# Nanobody design against an ERCC4 domain-containing protein

The nanobody covers a patch of strands and neighbouring loops, with a small contribution from a helix, on an ERCC4 domain-containing protein from the TACK group. The surface mixes hydrophobic side chains, charged ones and exposed backbone.

Target sequence: MREPLVVEVLADDREESGGVIEELRRLGATVYIRRLELGDYVVSEDVVVERKTANDFIASIIDRRLFEQARSLLRAFERVIMVVEGDLWSALRWRGVTYKHVLGALSSLALMGVSVVPTSGPRETAYLVYNLARKLQVDEGKRVRVSPTKLRMAKGGKTVREAQLNVIASIPGISYELAERILEHFGTPRRFFAAHPHELRKVRGLGEKRVRKIIEVLDTNCRTGGGARADLSDYLGEGSKTNSQ

Starting nanobody: QVQLQESGGGLVQAGGSLRLSCAASGRNSSLFAMGWFRKAPGKEREFVAAIILRYDVTYYADSVKGRFAFSRDNAKNTVYLQMNSLKPEDTAVYYCVASKTWVHLSGARGEFDYWGQGTQVTVSS

This is the structural model for those sequences.
């Protein structure tokens, strides 16, 4: 005898008093409550929801916890949804934080791959969590979704030019804009990879530091170079990137 | 790729206990869930129990609730099913199952990607 599929959610035990779990159950979800190390609601094997009130979001910007938390979530889950619950813009008036700080944080989260979703309160947050779980568990069946990593790879290959740009931009510290200038200067990725450092320096945006890093990536022997990771923090502004993405 | 190895089956008298174990091996990949199905002669495969490994969320078929319990050894990538108060109706081949993706515990409907070869449990009256 076959029963209908039921939406299931794993919820952190610190969420028990927030109204979301009660509303999830009212919507028909089965909610399993456990102490979660990361995140507030798990809706699939690789998708997590983090819930922040507008005030908590702003507080986490002020105390600089937001991005460390986001990085931890992204290391543990392929897809991170951060709910900002409540009126974020009204909350600014109370905290000494400007719209520039908030938009800076939101843009950084977007570039990290965190999806930020506004809700007005626990009822709407519960519907979002329920709807995410239903789409991932029932409507689409088993995991058929392209991960953010796979999406980035797939976006790069439609034309030869796009493939060439993706090859060049795969080097840490090279943006798509810089990769376009490099490709225009050298004509092909092969010529770029073969270029002497002084030829690399002729491209606008390739200074001595970037050229040295490019040469390190291209020339370090994989058998003797050790396990040291490339230090990606050198290529991003402060507060905008994790070191291991 | 993932290989599941069951052990702990055998013959036991009604009212007795057994502990089944299932060790997962093979190429490294995070298993999301593990569980047990059983097959008795003349019957269809029956869901017994499942666990979401990361969170220790368990579900048991009504026929075994209160008598069977999961435990595990994270260092060995092994789950155990403690089977107490065994009945002749529990006689079956028990199959360990595992999945890398979400499985529905409340409905016992998830497709499990990996199946062991099974271990015989026989409960005599």
């Amino acid at each position: 005898m076959r029963e209908p599929l039921v939406v299931e959610v794993l919820a952190d035990d610190r969420e028990e008093s927030g109204g979301v779990i009660e509303e999830l159950r009212r919507l028909g979800a089965t909610v399993y409550i456990r102490r979660l190390e990361l995140g507030d609601y798990v809706v699939s094997e690789d998708v997590v929801v983090e819930r922040k009130t507008a005030n908590d979001f702003i507080a986490s910007i002020i105390d600089r916890r937001l991005f460390e938390q986001a990085r931890s979530l992204l290391r543990a889950f392929e897809r991170v949804i951060m709910v900002v619950e409540g009126d974020l813009w009204s909350a600014l008036r109370w905290r000494g934080v400007t719209y520039k700080h908030v938009l800076g944080a939101l843009s950084s989260l977007a570039l990290m791959g965190v999806s930020v979703v506004p809700t007005s309160g626990p009822r709407e947050t519960a519907y979002l969590v329920y709807n995410l779980a239903r789409k991932l568990q029932v409507d689409e069946g088993k995991r058929v979704r392209v991960s953010p990593t796979k999406l980035r790879m797939a976006k790069g290959g439609k034309t030869v030019r796009e493939a060439q740009l993706n090859v060049i931009a795969s080097i840490p510290g090279i943006s798509y804009e810089l990769a376009e200038r490099i490709l225009e200067h050298f004509g092909t990725p092969r010529r770029f990879f073969a270029a002497h450092p002084h030829e690399l320096r002729k491209v606008r945006g390739l200074g001595e530091k970037r050229v040295r890093k490019i040469i390190e990536v291209l020339d370090t022997n994989c058998r003797t170079g050790g396990g040291a990771r490339a230090d990606l923090s050198d290529y991003l502004g402060e507060g905008s990137k994790t070191n291991s993405q | 790729q993932v290989q599941l190895q069951e052990s702990g089956g055998g013959l036991v008298q009604a009212g007795g206990s057994l502990r089944l174990s299932c060790a997962a091996s093979g190429r490294n990949s995070s298993l999301f869930a593990m569980g047990w199905f059983r097959k008795a002669p003349g019957k269809e495969r029956e869901f017994v129990a499942a666990i979401i490994l990361r969170y220790d969320v368990t579900y048991y078929a009504d026929s075994v609730k209160g008598r069977f319990a999961f435990s595990r050894d994270n260092a060995k990538n092994t789950v155990y099913l403690q089977m107490n108060s065994l009945k002749p109706e529990d006689t079956a081949v028990y199959y360990c199952v595992a999945s890398k993706t979400w499985v529905h515990l409340s409905g016992a409907r998830g497709e499990f990607d990996y199946w062991g070869q099974g271990t015989q449990v026989t409960v005599s009256s």

At the start, the binder's CDR2 lies against target Leu10, Tyr32, Arg34, Leu36 and Val42, while CDR3 runs along the target's N-terminal segment and reaches its Glu45 and Gln137. Each round mutates the parent sequence, meaning the best binder so far. Every structure, gain, loss and neutral result here is a computational estimate rather than a measurement.

Round 1. T101V and G107R alter CDR3, where Thr101 rests on target Glu45 and Gly107 has no lasting contact. The pair is predicted to be harmless but no improvement, so the parent sequence stays. Val101 still meets target Glu45, suggesting that the threonine hydroxyl is dispensable, and Arg107 reaches target Pro4 and Val6 without evident benefit.

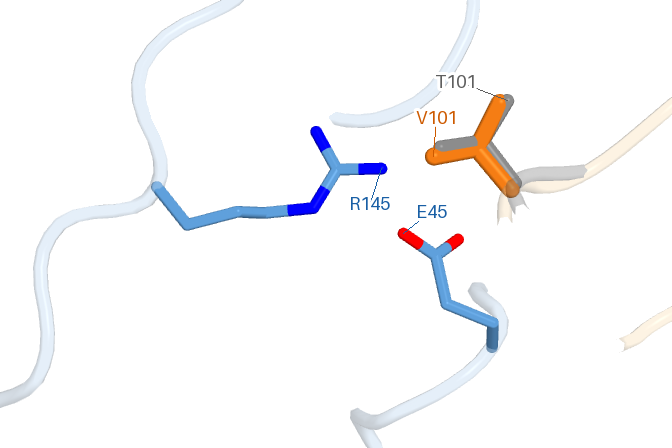
T101V near target Glu45 and Arg145, with the old binder overlaid on the new pose; close-ups show old side chains gray, new ones orange and target residues blue. Each close-up shows one of several predicted models, with close polar atoms joined by dashes; the description keeps to bonds found in a majority of the models.

Round 2. S99G changes a serine with no regular target partner, and S106K replaces one that hydrogen-bonds to target Glu8 through both backbone and side chain. The mutations are predicted to be very harmful and are dropped. The variant has no reliable placement on the target. Lysine may be too long to reproduce serine's hydrogen bond, though glycine could also loosen CDR3.

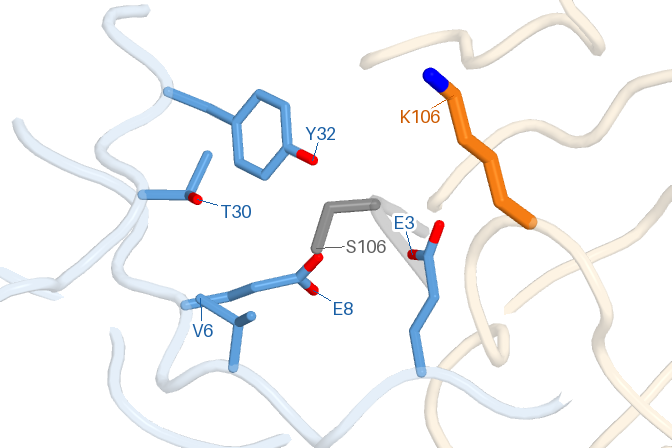
S106K, overlaid on the earlier design's pose, near target Glu8, Thr30 and Tyr32.

Round 3. I52M and H104P replace Ile52, which touches target Leu10, and His104, which lies against target Leu5, Glu8 and Gln137 and hydrogen-bonds to the Val6 backbone. Predicted to be helpful, both enter the parent sequence. Met52 has no persistent contact, Pro104 touches target Val6, and binder Trp102 gains a hydrogen bond to target Glu8. Binder Leu105 loses target Tyr32, while binder Arg109 no longer sits near the like charge of target Arg2. Proline may hold CDR3 in a useful shape, but neither mutation is tested alone.

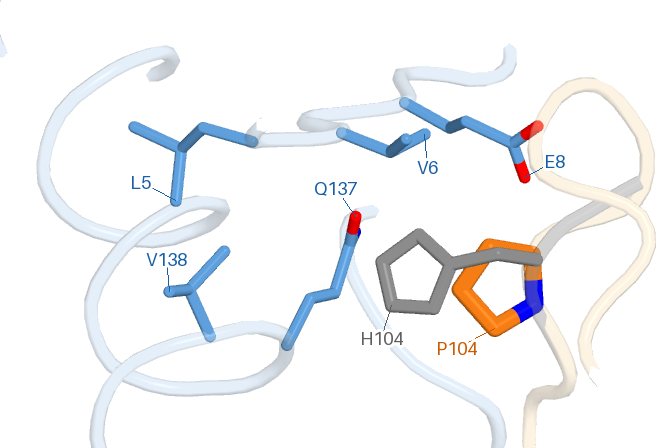
H104P beside target Leu5, Val6, Glu8 and Gln137.

Round 4. Y55F and D56L change CDR2 neighbours that both form backbone hydrogen bonds with target Arg34; Tyr55 also covers target Leu10 and Leu36. The predicted effect is neutral, and neither is kept. The binder shifts, putting Phe55 against target Leu10, Val42 and Phe77, while Leu56 only grazes target Arg34. New contacts from binder Arg54 to target Ala76 and Phe77 may help offset the lost hydrogen bonds.

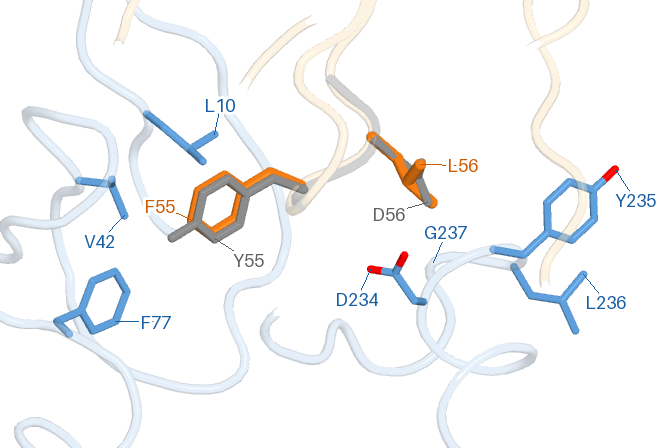
Y55F and D56L near target Leu10, Val42 and Phe77, with the old binder overlaid on the new pose.

Round 5. Y55L replaces the ring over target Leu10 and Leu36, and K100T replaces a lysine that brushes target Glu45. Together they are predicted to be strongly harmful, leaving the parent sequence unchanged. No convincing complex emerges. Since phenylalanine is tolerated in round 4, losing the aromatic ring is a plausible cause, although K100T may contribute.

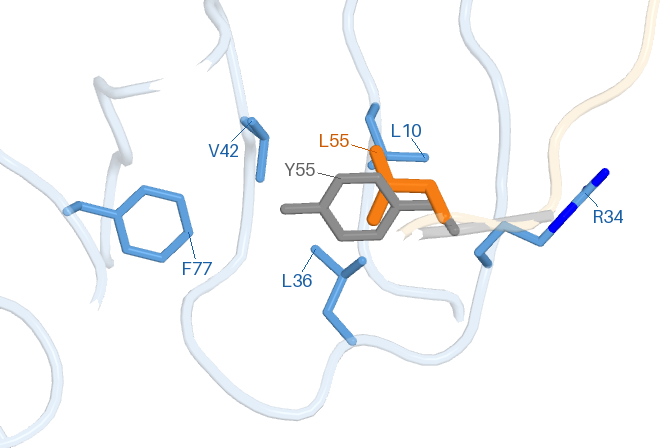
Y55L, overlaid on the earlier design's pose, among target Leu10, Arg34, Leu36 and Val42.

Round 6. P104S and G107S put serines in place of Pro104, which touches target Val6, and Gly107, which has no steady partner. This is predicted to be harmless, without a gain, and is not carried forward. Ser104 hydrogen-bonds to target Glu8 while binder Trp102 loses its own bond to that residue, so the two changes may cancel.

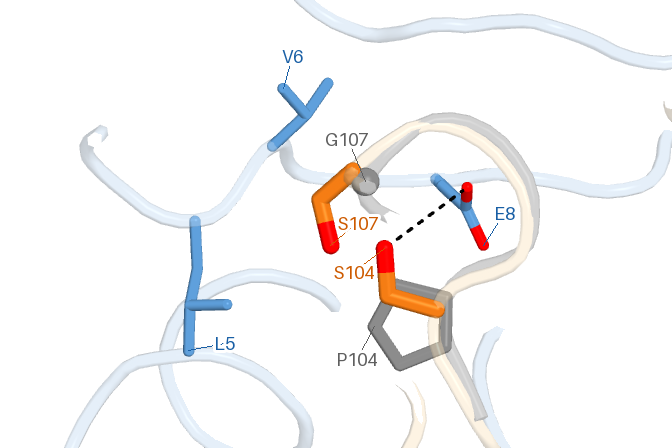
P104S and G107S alongside target Leu5, Val6 and Glu8.

Round 7. Y55G removes the side chain covering target Leu10 and Leu36, and T101V changes the threonine on target Glu45. The combination is predicted to be very harmful and is discarded. The binder cannot be placed with confidence. Because T101V is tolerated in round 1, suspicion falls on glycine, which gives up the ring and adds flexibility.

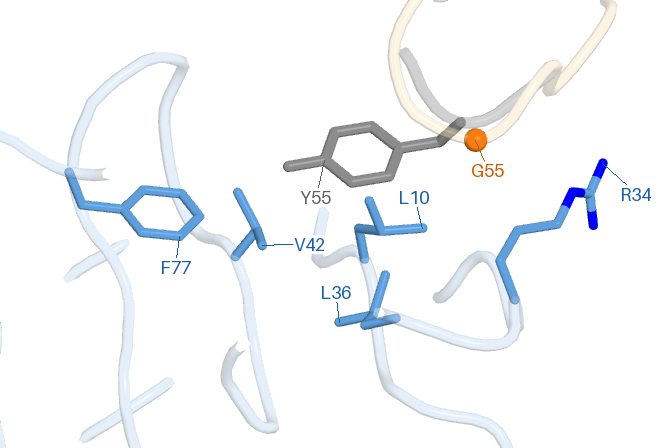
Y55G, overlaid on the earlier design's pose, facing target Leu10, Leu36 and Val42.

Round 8. R54K changes an arginine that skims target Ala76 and Phe77, and L105F a leucine whose backbone hydrogen-bonds to target Glu8. These mutations are predicted to be helpful and join the parent sequence. Lys54 only brushes target Ala76, Phe105 keeps the backbone bond, and binder Tyr59 now meets target Tyr32. The benefit may come indirectly through that aromatic contact, as the mutated residues' own contacts explain little.

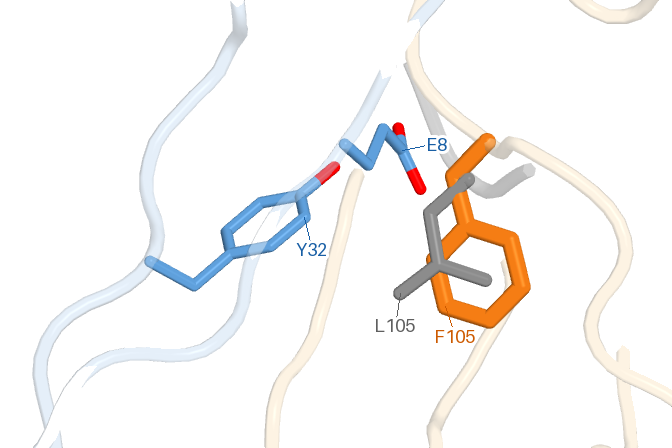
L105F with target Glu8 and Tyr32.

Round 9. D56E lengthens the aspartate whose backbone bonds to target Arg34, and R109V replaces an arginine that currently has no stable contact. The pair is predicted to be severely harmful and is set aside. No dependable binding arrangement is found, and the cause is unclear. Position 56 accepts leucine in round 4, so Arg109 may have a structural role, or glutamate may specifically disturb CDR2.

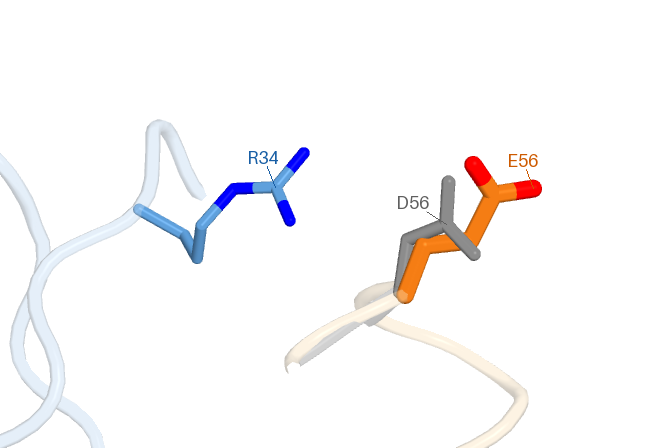
D56E, overlaid on the earlier design's pose, next to target Arg34.

Round 10. V57F enlarges a valine lying on target Tyr32 and Arg34, while E111K reverses a charge in glancing contact with target Asp139. The parent sequence stays, as the result is predicted to be very harmful. Phe57 keeps both partners and Lys111 has none, but binder Trp102, Pro104 and Ser106 lose contacts with target Val42, Glu8 and Thr30, respectively. Either the added bulk or the reversed charge could be unseating CDR3.

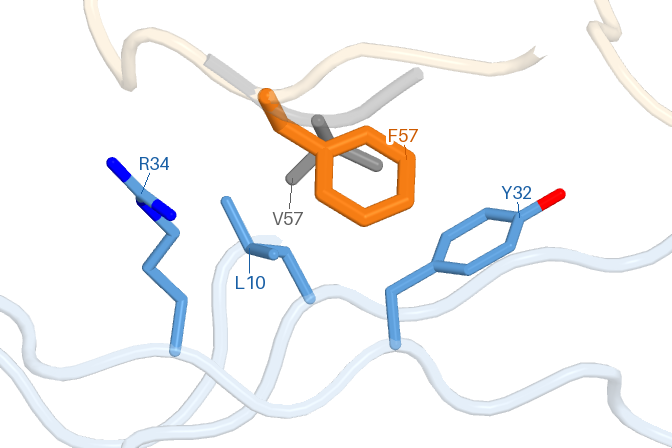
V57F near target Leu10, Tyr32 and Arg34.

Round 11. P104S replaces the proline on target Val6 and Glu8, and F105L restores leucine where the backbone bonds to target Glu8. Predicted to be harmful, the pair is not kept. Ser104 again bonds to target Glu8 in place of binder Trp102, and Leu105 retains its backbone bond. Binder Trp102 also loses target Val42, and binder Tyr59 loses target Tyr32. Together with round 8, this suggests that Phe105 supports the Tyr59 contact.

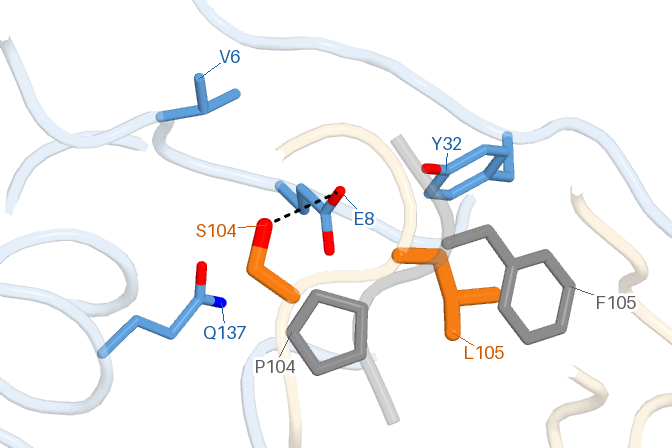
P104S and F105L near target Val6, Glu8, Tyr32 and Gln137.

Round 12. G107S adds a side chain where glycine grazes target Val6, and E111D shortens the glutamate that brushes target Asp139. The change is predicted to be helpful and gives a new parent sequence. Ser107 hydrogen-bonds to the target's Val6 backbone and, along with binder Arg109, rests on target Leu5; Asp111 has no lasting contact. The new bond is a plausible reason, but Ser107 does not form it in round 6, so it may depend on Pro104, Asp111 or other surrounding binder residues.

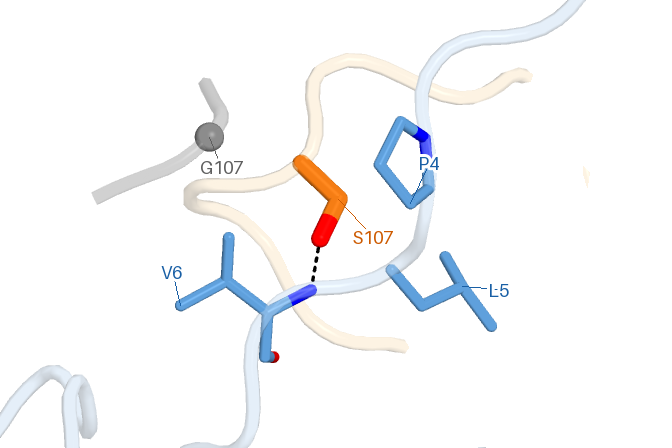
G107S beside target Pro4, Leu5 and Val6.

Round 13. P104V replaces the proline against target Glu8, and R109K the arginine on target Leu5, close to target Arg2. This variant is predicted to be highly harmful and goes no further. Its position on the target is uncertain. Branched valine may distort a site that accommodates histidine, proline and serine, or lysine may fail to replace arginine's support of the loop.

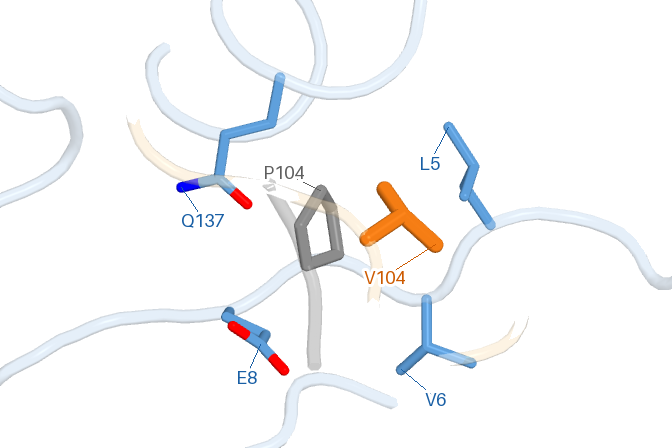
P104V, overlaid on the earlier design's pose, near target Val6, Glu8 and Gln137.

Round 14. Y55F removes the hydroxyl from the tyrosine on target Leu10, Leu36 and Val42, and Y59N removes the ring touching target Tyr32. The two are predicted to be very harmful together, and the parent sequence stands. As in round 4, the binder shifts and Phe55 meets target Phe77, losing its backbone bond to target Arg34. Asn59 has no steady partner, and binder Trp102 leaves target Val9, Leu10 and Val42. The shift may become costly once Tyr59 is gone.

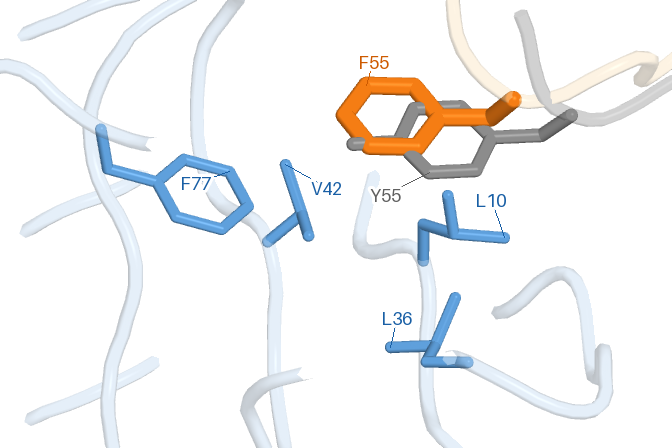
Y55F among target Leu10, Leu36, Val42 and Phe77.

The best design comes from round 12. It carries I52M, R54K, H104P, L105F, G107S and E111D, and is predicted to be far better than the start, with a confidently modelled interface.

Final nanobody: QVQLQESGGGLVQAGGSLRLSCAASGRNSSLFAMGWFRKAPGKEREFVAAIMLKYDVTYYADSVKGRFAFSRDNAKNTVYLQMNSLKPEDTAVYYCVASKTWVPFSSARGDFDYWGQGTQVTVSS

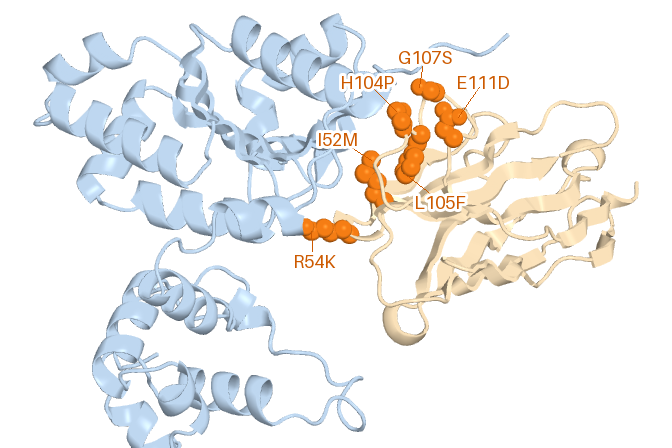
The final complex, with the target pale blue, the binder pale orange and side chains that differ from the start as orange spheres.

The predictions favor a binder that combines aromatic cover of target Leu10 and Val42 with hydrogen bonds around target Glu8. Binder Tyr55 and Trp102 supply that cover, though Trp102 is never varied. In CDR2, the backbone at 55 and 56 bonds to target Arg34, while Met52, Val57 and Tyr59 gather on target Tyr32. In CDR3, the favored pattern is proline at 104, phenylalanine at 105 and small polar serines at 106 and 107, which between them bond to target Val6, Glu8 and Thr30.

The predictions argue against losing the binder's ring at 55 or 59, enlarging 57 or 106, placing valine at 104, replacing Arg109 or making 111 positive. Each warning rests on paired mutations, so the blame on any one position remains an inference.